Ranking nanobody variants against a putative tail fiber protein

The starting design is a 122-residue nanobody that sits against several strands and the adjoining loops of a putative tail fiber protein from a viral metagenome. All structures and outcomes here come from computation rather than measurement.

Target sequence, possibly one domain of the protein: MGINLKGHGVIKVMHSDGTVEEREFKNVVLAVGKAQVAGLIGDATYVPFTAMALGTGTAAATTADTALGTELTTGGFTRTAVTFSRVTTDDANDTAQMIGLWTSSSAATVAVTEVGVFNTLTIAGSVPLGRQTFAEVNIANIDIVQITYKFDVD

Starting nanobody: EVQLQASGGGLVQAGGSLRLSCAASGSISDIEMMAWYRQSPGKERELVAKSYVTQAAYADSVKGRFTISNDAAKNTVDLQMNSLKPEDTAVYYCNAQPTSTIRSRSPEDGVWGQGTQVTVSS

Structure prediction before any mutation:
């Protein structure tokens, strides 16, 4: 078996009425992301994946994707820097864990349908490692959203 | 098991300040989210403030006037209320959603403190 990179994650929404919504998703690792990883192995000038973005695009994720379908840039949903750690899935510290947090300041409810992990907070020229779409998650004003995104190195 | 005890209510004149405290018995590290709600007679209970990890969110009616914070020395989650208005008159309740035992999807599945009365006179 060669080295494999598998992504998955959890979306958690803390609604203002006190309800908590939680969903799991499996990630699509992108071809441009794999190319970036190859660069990171041997070249310090490559930029690691430290940003997470949300969007409203609904087109299914493919390995050929280079961006979110429709990235959110307002209402408190701009790209956020992740909280990064290594965690254990099979072997010690073999899994990259990235946690993104957002608080909605949008007066209108936003139907979030996609997430991606990127190497920079700047959208232009950024490289995604992974993207996934999911059934819409409705985020009302002052809701808090957490995404825990994991990439297993198997 | 976590139990909550809210305190700090009272009578205050408009423009004044109060600090509410929600003391947790048991391990505070088992709490995923803390929130303050309020209820006036004849009205529905409404969210005032909530805290989760590094995030805090506030109802529009209290933004800029109220601040939710943790006091690690006292093992409490506090609500600092400034520039109080008669409209803030209500019974205030704290709520906690523990991390270890509940995949709770409503405040009724979490833990509630007893209410503390806040009365703001003109």
């Amino acid at each position: 078996m060669g080295i494999n990179l598998k992504g998955h994650g959890v979306i958690k929404v803390m609604h203002s009425d006190g309800t908590v919504e939680e969903r799991e998703f499996k990630n699509v690792v992108l071809a441009v992301g794999k190319a970036q990883v190859a660069g990171l192995i041997g070249d310090a000038t490559y930029v690691p994946f430290t940003a997470m973005a949300l969007g409203t695009g609904t087109a299914a994720a493919t390995t050929a994707d280079t961006a979110l379908g429709t990235e959110l840039t307002t209402g408190g949903f701009t790209r956020t820097a992740v909280t990064f750690s290594r965690v254990t899935t099979d072997d010690a510290n073999d899994t990259a864990q990235m946690i993104g947090l957002w608080t909605s300041s949008s007066a209108a409810t936003v139907a979030v349908t996609e997430v991606g992990v990127f190497n920079t907070l700047t959208i232009a020229g950024s490289v995604p490692l992974g993207r996934q779409t999911f059934a819409e998650v409705n985020i009302a004003n002052i809701d808090i959203v957490q995404i825990t995104y994991k990439f297993d190195v198997d | 098991e976590v139990q909550l005890q809210a305190s700090g209510g009272g009578l205050v004149q408009a423009g004044g300040s109060l600090r509410l405290s929600c003391a947790a018995s048991g391990s505070i590290s088992d709490i995923e989210m803390m929130a303050w709600y309020r209820q006036s007679p004849g009205k529905e209970r409404e969210l005032v403030a909530k805290s989760y990890v590094t995030q805090a969110a506030y109802a529009d009616s209290v933004k800029g006037r109220f601040t939710i914070s943790n006091d690690a020395a006292k093992n409490t989650v506090d609500l600092q209320m400034n520039s109080l208005k008669p409209e803030d008159t209500a019974v205030y309740y704290c709520n906690a959603q523990p991390t270890s035992t509940i995949r709770s999807r409503s405040p009724e599945d979490g833990v509630w403190g007893q209410g503390t009365q806040v009365t703001v006179s003109s």

Numbering runs sequentially along each chain, with no antibody scheme. The binder's CDR2 covers a hydrophobic patch formed by target Met14, Leu101, Ile142 and Ile144. CDR1 meets target Lys12 and Met14, while CDR3 runs along the stretch from Asp17 to Glu22. Each variant is made from the current lead, the best design so far, and compared with it.

Swapped into the starting design, Ala59Met leaves predicted binding about the same. This CDR2 position only grazes target Ile142 with either side chain. Binder Arg103 gains a backbone hydrogen bond to target Glu22, without evident benefit, and the swap is dropped.

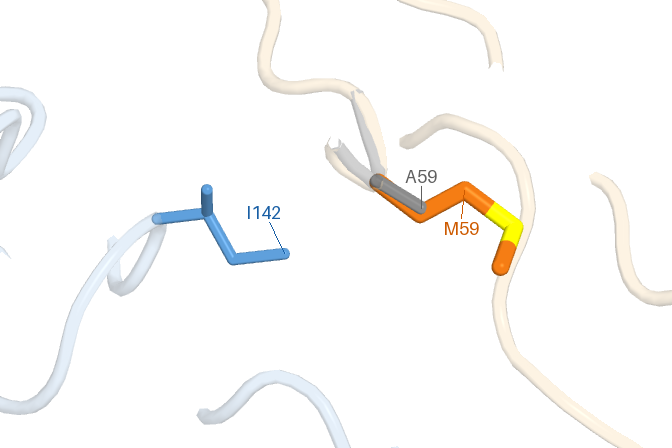
Ala59Met beside target Ile142, with the old side chain gray, the new one orange and the target blue. Each close-up shows one of several predicted models, with close polar atoms joined by dashes; the text counts only contacts that most of the models share.

The variant with Arg103Phe and Arg105Tyr has lower predicted affinity than the current lead. In the lead's CDR3, Arg103 forms a salt bridge with target Glu22, while Arg105 rests against Val20 and pairs with its backbone. The variant cannot be placed reliably, so losing positive charge beside an acidic strand is only a plausible explanation. Both arginines stay.

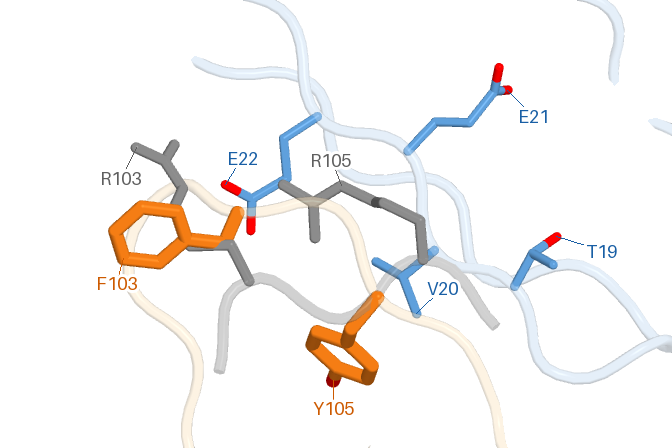
Arg103Phe and Arg105Tyr with target Thr19, Val20, Glu21 and Glu22.

Following Ala59Lys, the modelled complex is about equally stable, so the lead is unchanged. Lysine, like alanine, hardly reaches target Ile142. Binder Ala57 adds contact with target Ile144 and the backbone bond from binder Arg103 to target Glu22 reappears, but neither seems to matter much.

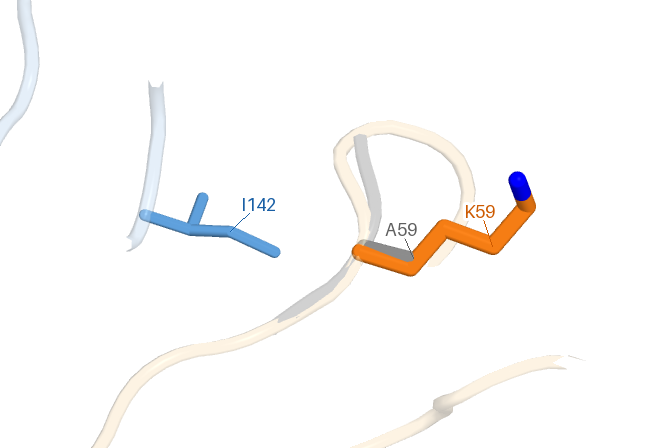
Ala59Lys beside target Ile142.

The variant combining Val53Phe and Pro107Tyr is expected to lose affinity and is set aside. Val53 in CDR2 normally lies against target Leu101, and Pro107 in CDR3 against Asp17 and Gly18. Aromatic rings may be too bulky at one or both sites, but there is no dependable pose to check.

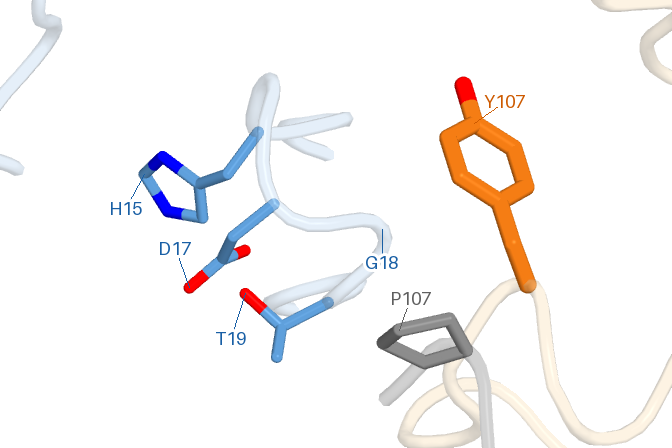
Pro107Tyr with target His15, Asp17, Gly18 and Thr19.

Val53Asp with Arg105Leu yields a binder predicted to grip less firmly than the current lead. The first swap puts a charge where valine meets the hydrophobic target Leu101, and the second removes one from the residue lying along target Val20. Either could hurt, and the variant's binding mode is unresolved. Neither is kept.

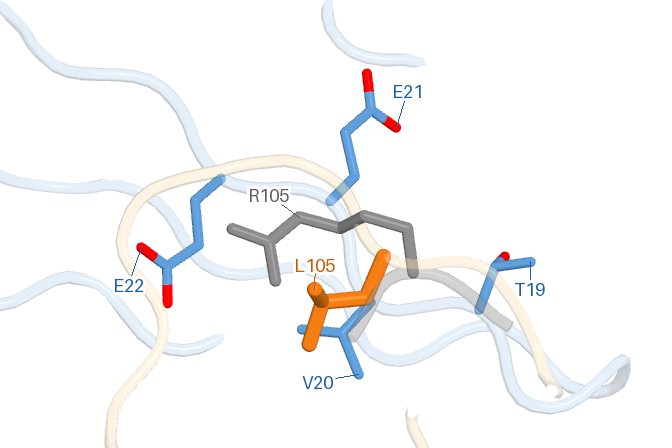
Arg105Leu with the target strand from Thr19 to Glu22.

In silico, Lys50Tyr with Thr54Ile should lower affinity, so the lead stands. Within CDR2, Lys50 hydrogen bonds to the backbone of target Met14 and Ile142 and leans on Ile144, whereas Thr54 just brushes Leu101. Tyrosine would struggle to reproduce that bridge, though with two swaps and no trustworthy pose the cause stays uncertain.

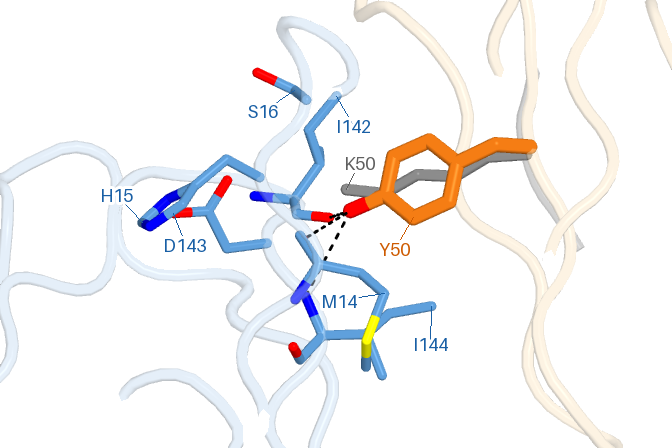
Lys50Tyr among target Met14 to Ser16 and Ile142 to Ile144.

Swapped in together, Arg103Lys and Ser104Lys boost predicted binding, and this variant becomes the current lead. Position 103 trades its salt bridge with target Glu22 for one with Glu24 and pairs with the Glu22 backbone. Position 104 goes from skimming target Val20 to resting on Thr19. The backbone bond also appears in the position 59 variants without helping, so the new salt bridge or packing is a likelier cause, but neither swap is tested alone.

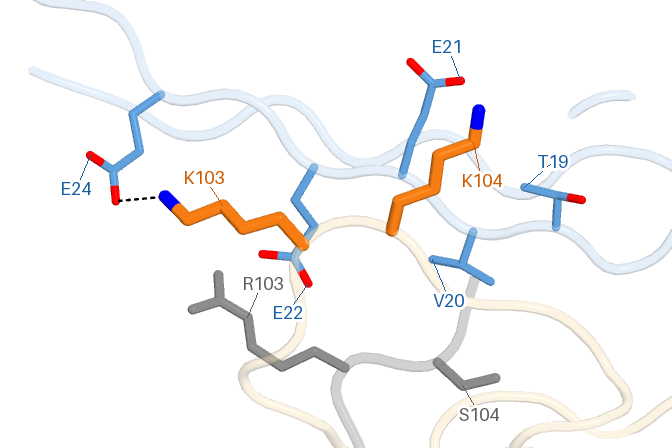
Arg103Lys and Ser104Lys with target Thr19 to Glu22 and Glu24, the old binder laid onto the new pose.

Variant Ile102Val has predicted affinity similar to the current lead's and is not retained. Neither side chain at this CDR3 position keeps a steady contact with the target, which fits the lack of effect from trimming one carbon.

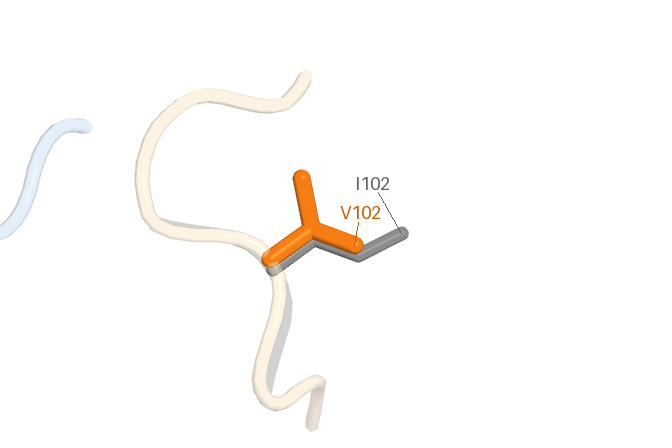
Ile102Val, with no target residue close enough to be drawn.

Following Tyr52Ala, the modelled complex is less stable. In the current lead, this CDR2 tyrosine hydrogen bonds to target Lys12 and Gln146 and lies against Met14, Leu101, Ile144 and Gln146. Alanine keeps only the Met14 and Ile144 contacts, and a new one between binder Met33 and target Gly18 apparently cannot compensate. The site seems to suit a broad ring with a polar tip, and tyrosine stays.

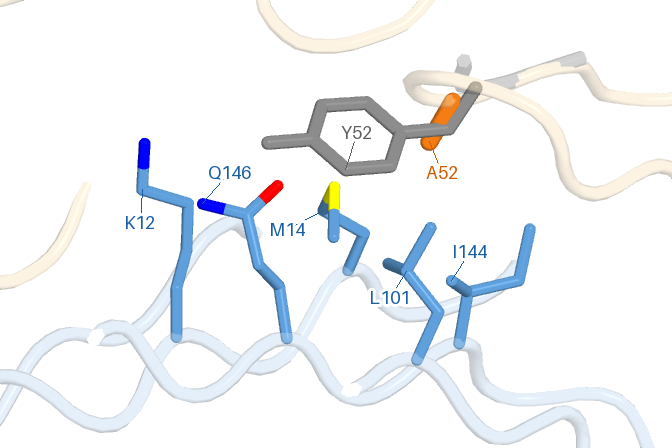
Tyr52Ala with target Lys12, Met14, Leu101, Ile144 and Gln146.

The Ala56Thr variant is expected to keep roughly the current lead's affinity and is not adopted. Both residues sit at the fringe of CDR2's footprint, scarcely touching target Thr103. Binder Lys104 gains packing and a salt bridge with target Glu21, with no clear payoff.

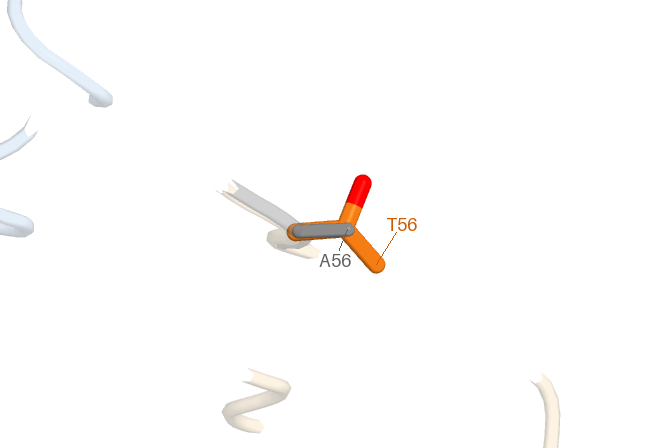
Ala56Thr, with no target residue near enough to show.

Tyr58His yields a binder predicted to grip about as firmly as the current lead, which stays in place. Either ring makes only glancing contact from CDR2 to target Ile142. Binder Tyr52 also settles against target Lys12, to little effect.

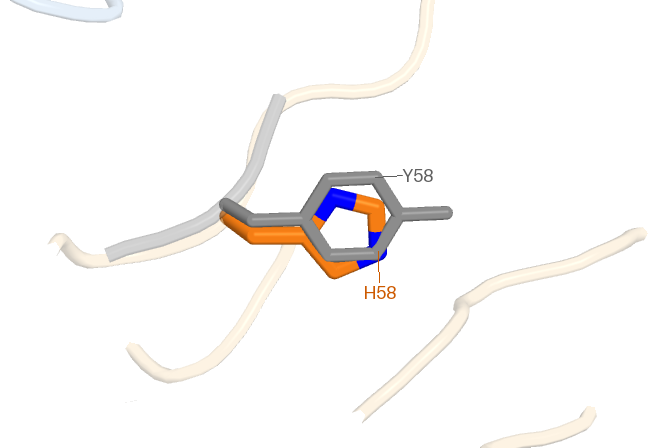
Tyr58His, with no target residue within drawing range.

In silico, Met33Leu should raise affinity, and it is carried forward. This CDR1 position lies against target Met14 before and after, while binder Lys104 gains contact with target Glu21. Leucine is less flexible than methionine and may fit the hydrophobic spot at lower cost, but the contacts alone do not settle the reason.

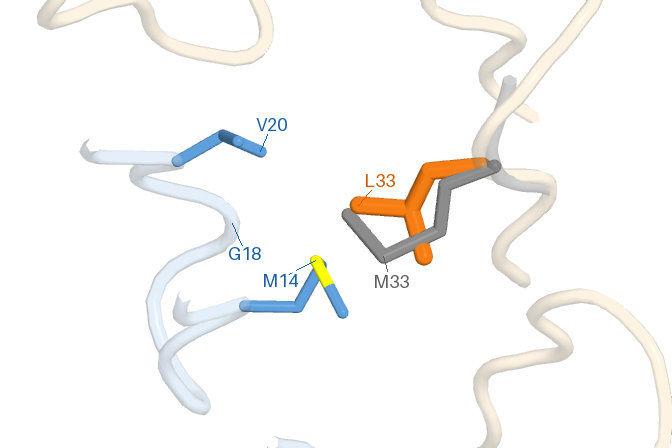
Met33Leu with target Met14, Gly18 and Val20.

Swapped into the current lead, Tyr58His and Pro107Thr improve computed binding, and both are kept. His58 still only grazes target Ile142, and Thr107 rests on target Gly18 as proline does, so the contacts offer no explanation. The neutral result for Tyr58His alone hints at Thr107 or the combination, but it comes from an earlier lead.

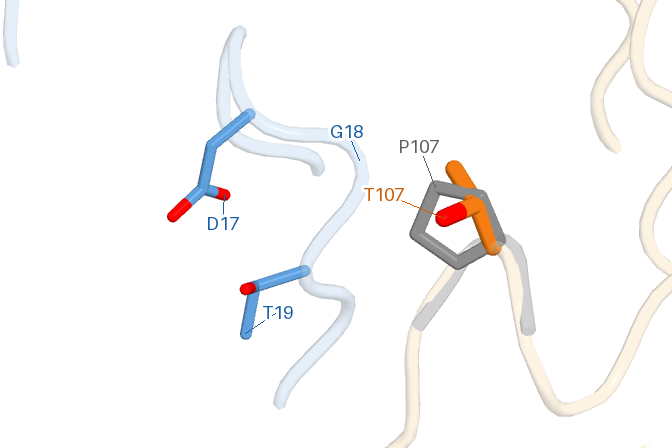
Pro107Thr with target Asp17, Gly18 and Thr19.

The variant with Glu32Leu and Lys50Gln has lower predicted affinity and is discarded. In CDR1, Glu32's salt bridge to target Lys12 gives way to a leucine with no lasting contact. Gln50 still meets target Ile144 and bonds to the backbone of Met14 and Ile142, but lacks the lead's bond to His15. Elsewhere, binder Tyr52 loses its hydrogen bond to target Lys12, and binder Lys103 its salt bridge to Glu24. These losses seem to outweigh a new backbone bond from binder Thr107 to target Gly18 and relief of the like-charge approach between binder Arg105 and target Lys12. The cost cannot be divided between the swaps.

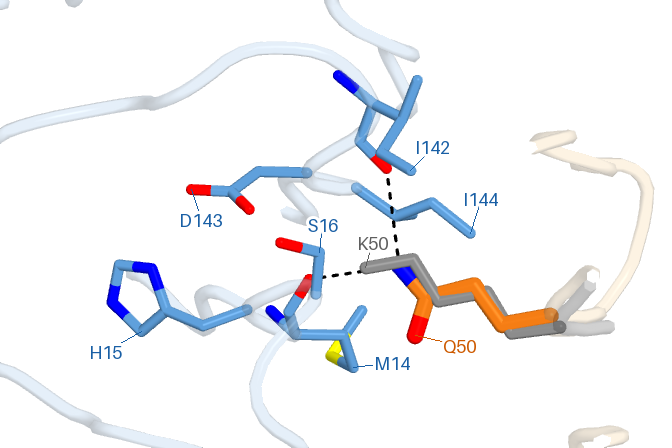
Lys50Gln among target Met14 to Ser16 and Ile142 to Ile144.

Following Leu33Ile and Lys50Ser, the complex is predicted to be far less stable, and neither swap is kept. Serine is probably too short to span the backbone of target Met14, His15 and Ile142 as lysine does, and isoleucine's branching may fit poorly against Met14. No reliable pose emerges to test either idea.

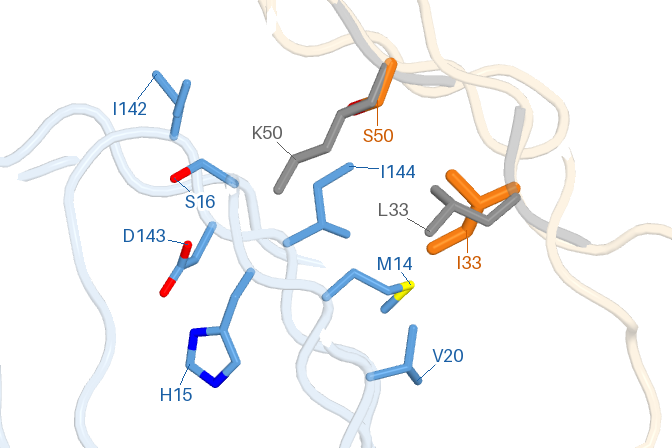
Leu33Ile and Lys50Ser with target Met14 to Ser16, Val20 and Ile142 to Ile144, the variant laid onto the earlier design's pose.

The best design overall carries Met33Leu, Tyr58His, Arg103Lys, Ser104Lys and Pro107Thr. Its predicted binding is far better than the start's, and its interface is modelled with moderate confidence.

Final nanobody: EVQLQASGGGLVQAGGSLRLSCAASGSISDIELMAWYRQSPGKERELVAKSYVTQAAHADSVKGRFTISNDAAKNTVDLQMNSLKPEDTAVYYCNAQPTSTIKKRSTEDGVWGQGTQVTVSS

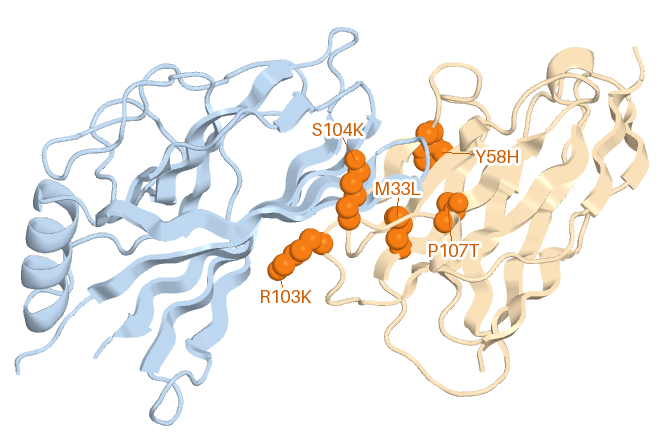
The final complex, with the target pale blue, the binder pale orange and side chains that differ from the start as orange spheres.

For this target, the predictions favor hydrophobic packing edged with hydrogen bonds. Binder Tyr52 supplies both over the patch around target Met14 and Ile144, with leucine preferred to methionine at 33 and a compact valine at 53. Lys50 offers a long donor reaching two stretches of target backbone, and Glu32 an acid facing target Lys12, although positions 32, 50 and 53 are only changed in pairs of swaps. In CDR3, the favored combination is Lys103, Lys104, Arg105 and Thr107, which pairs backbone with the target strand and brings positive charge to its Glu22 and Glu24.

The predictions argue against shrinking Tyr52 and, with less certainty about individual swaps, against replacing Lys50 or Glu32, putting bulk or an acid at 53, or exchanging the basic residues at 103 and 105 for hydrophobic or aromatic ones. The single swaps tried at the peripheral positions 56, 58, 59 and 102 make little predicted difference.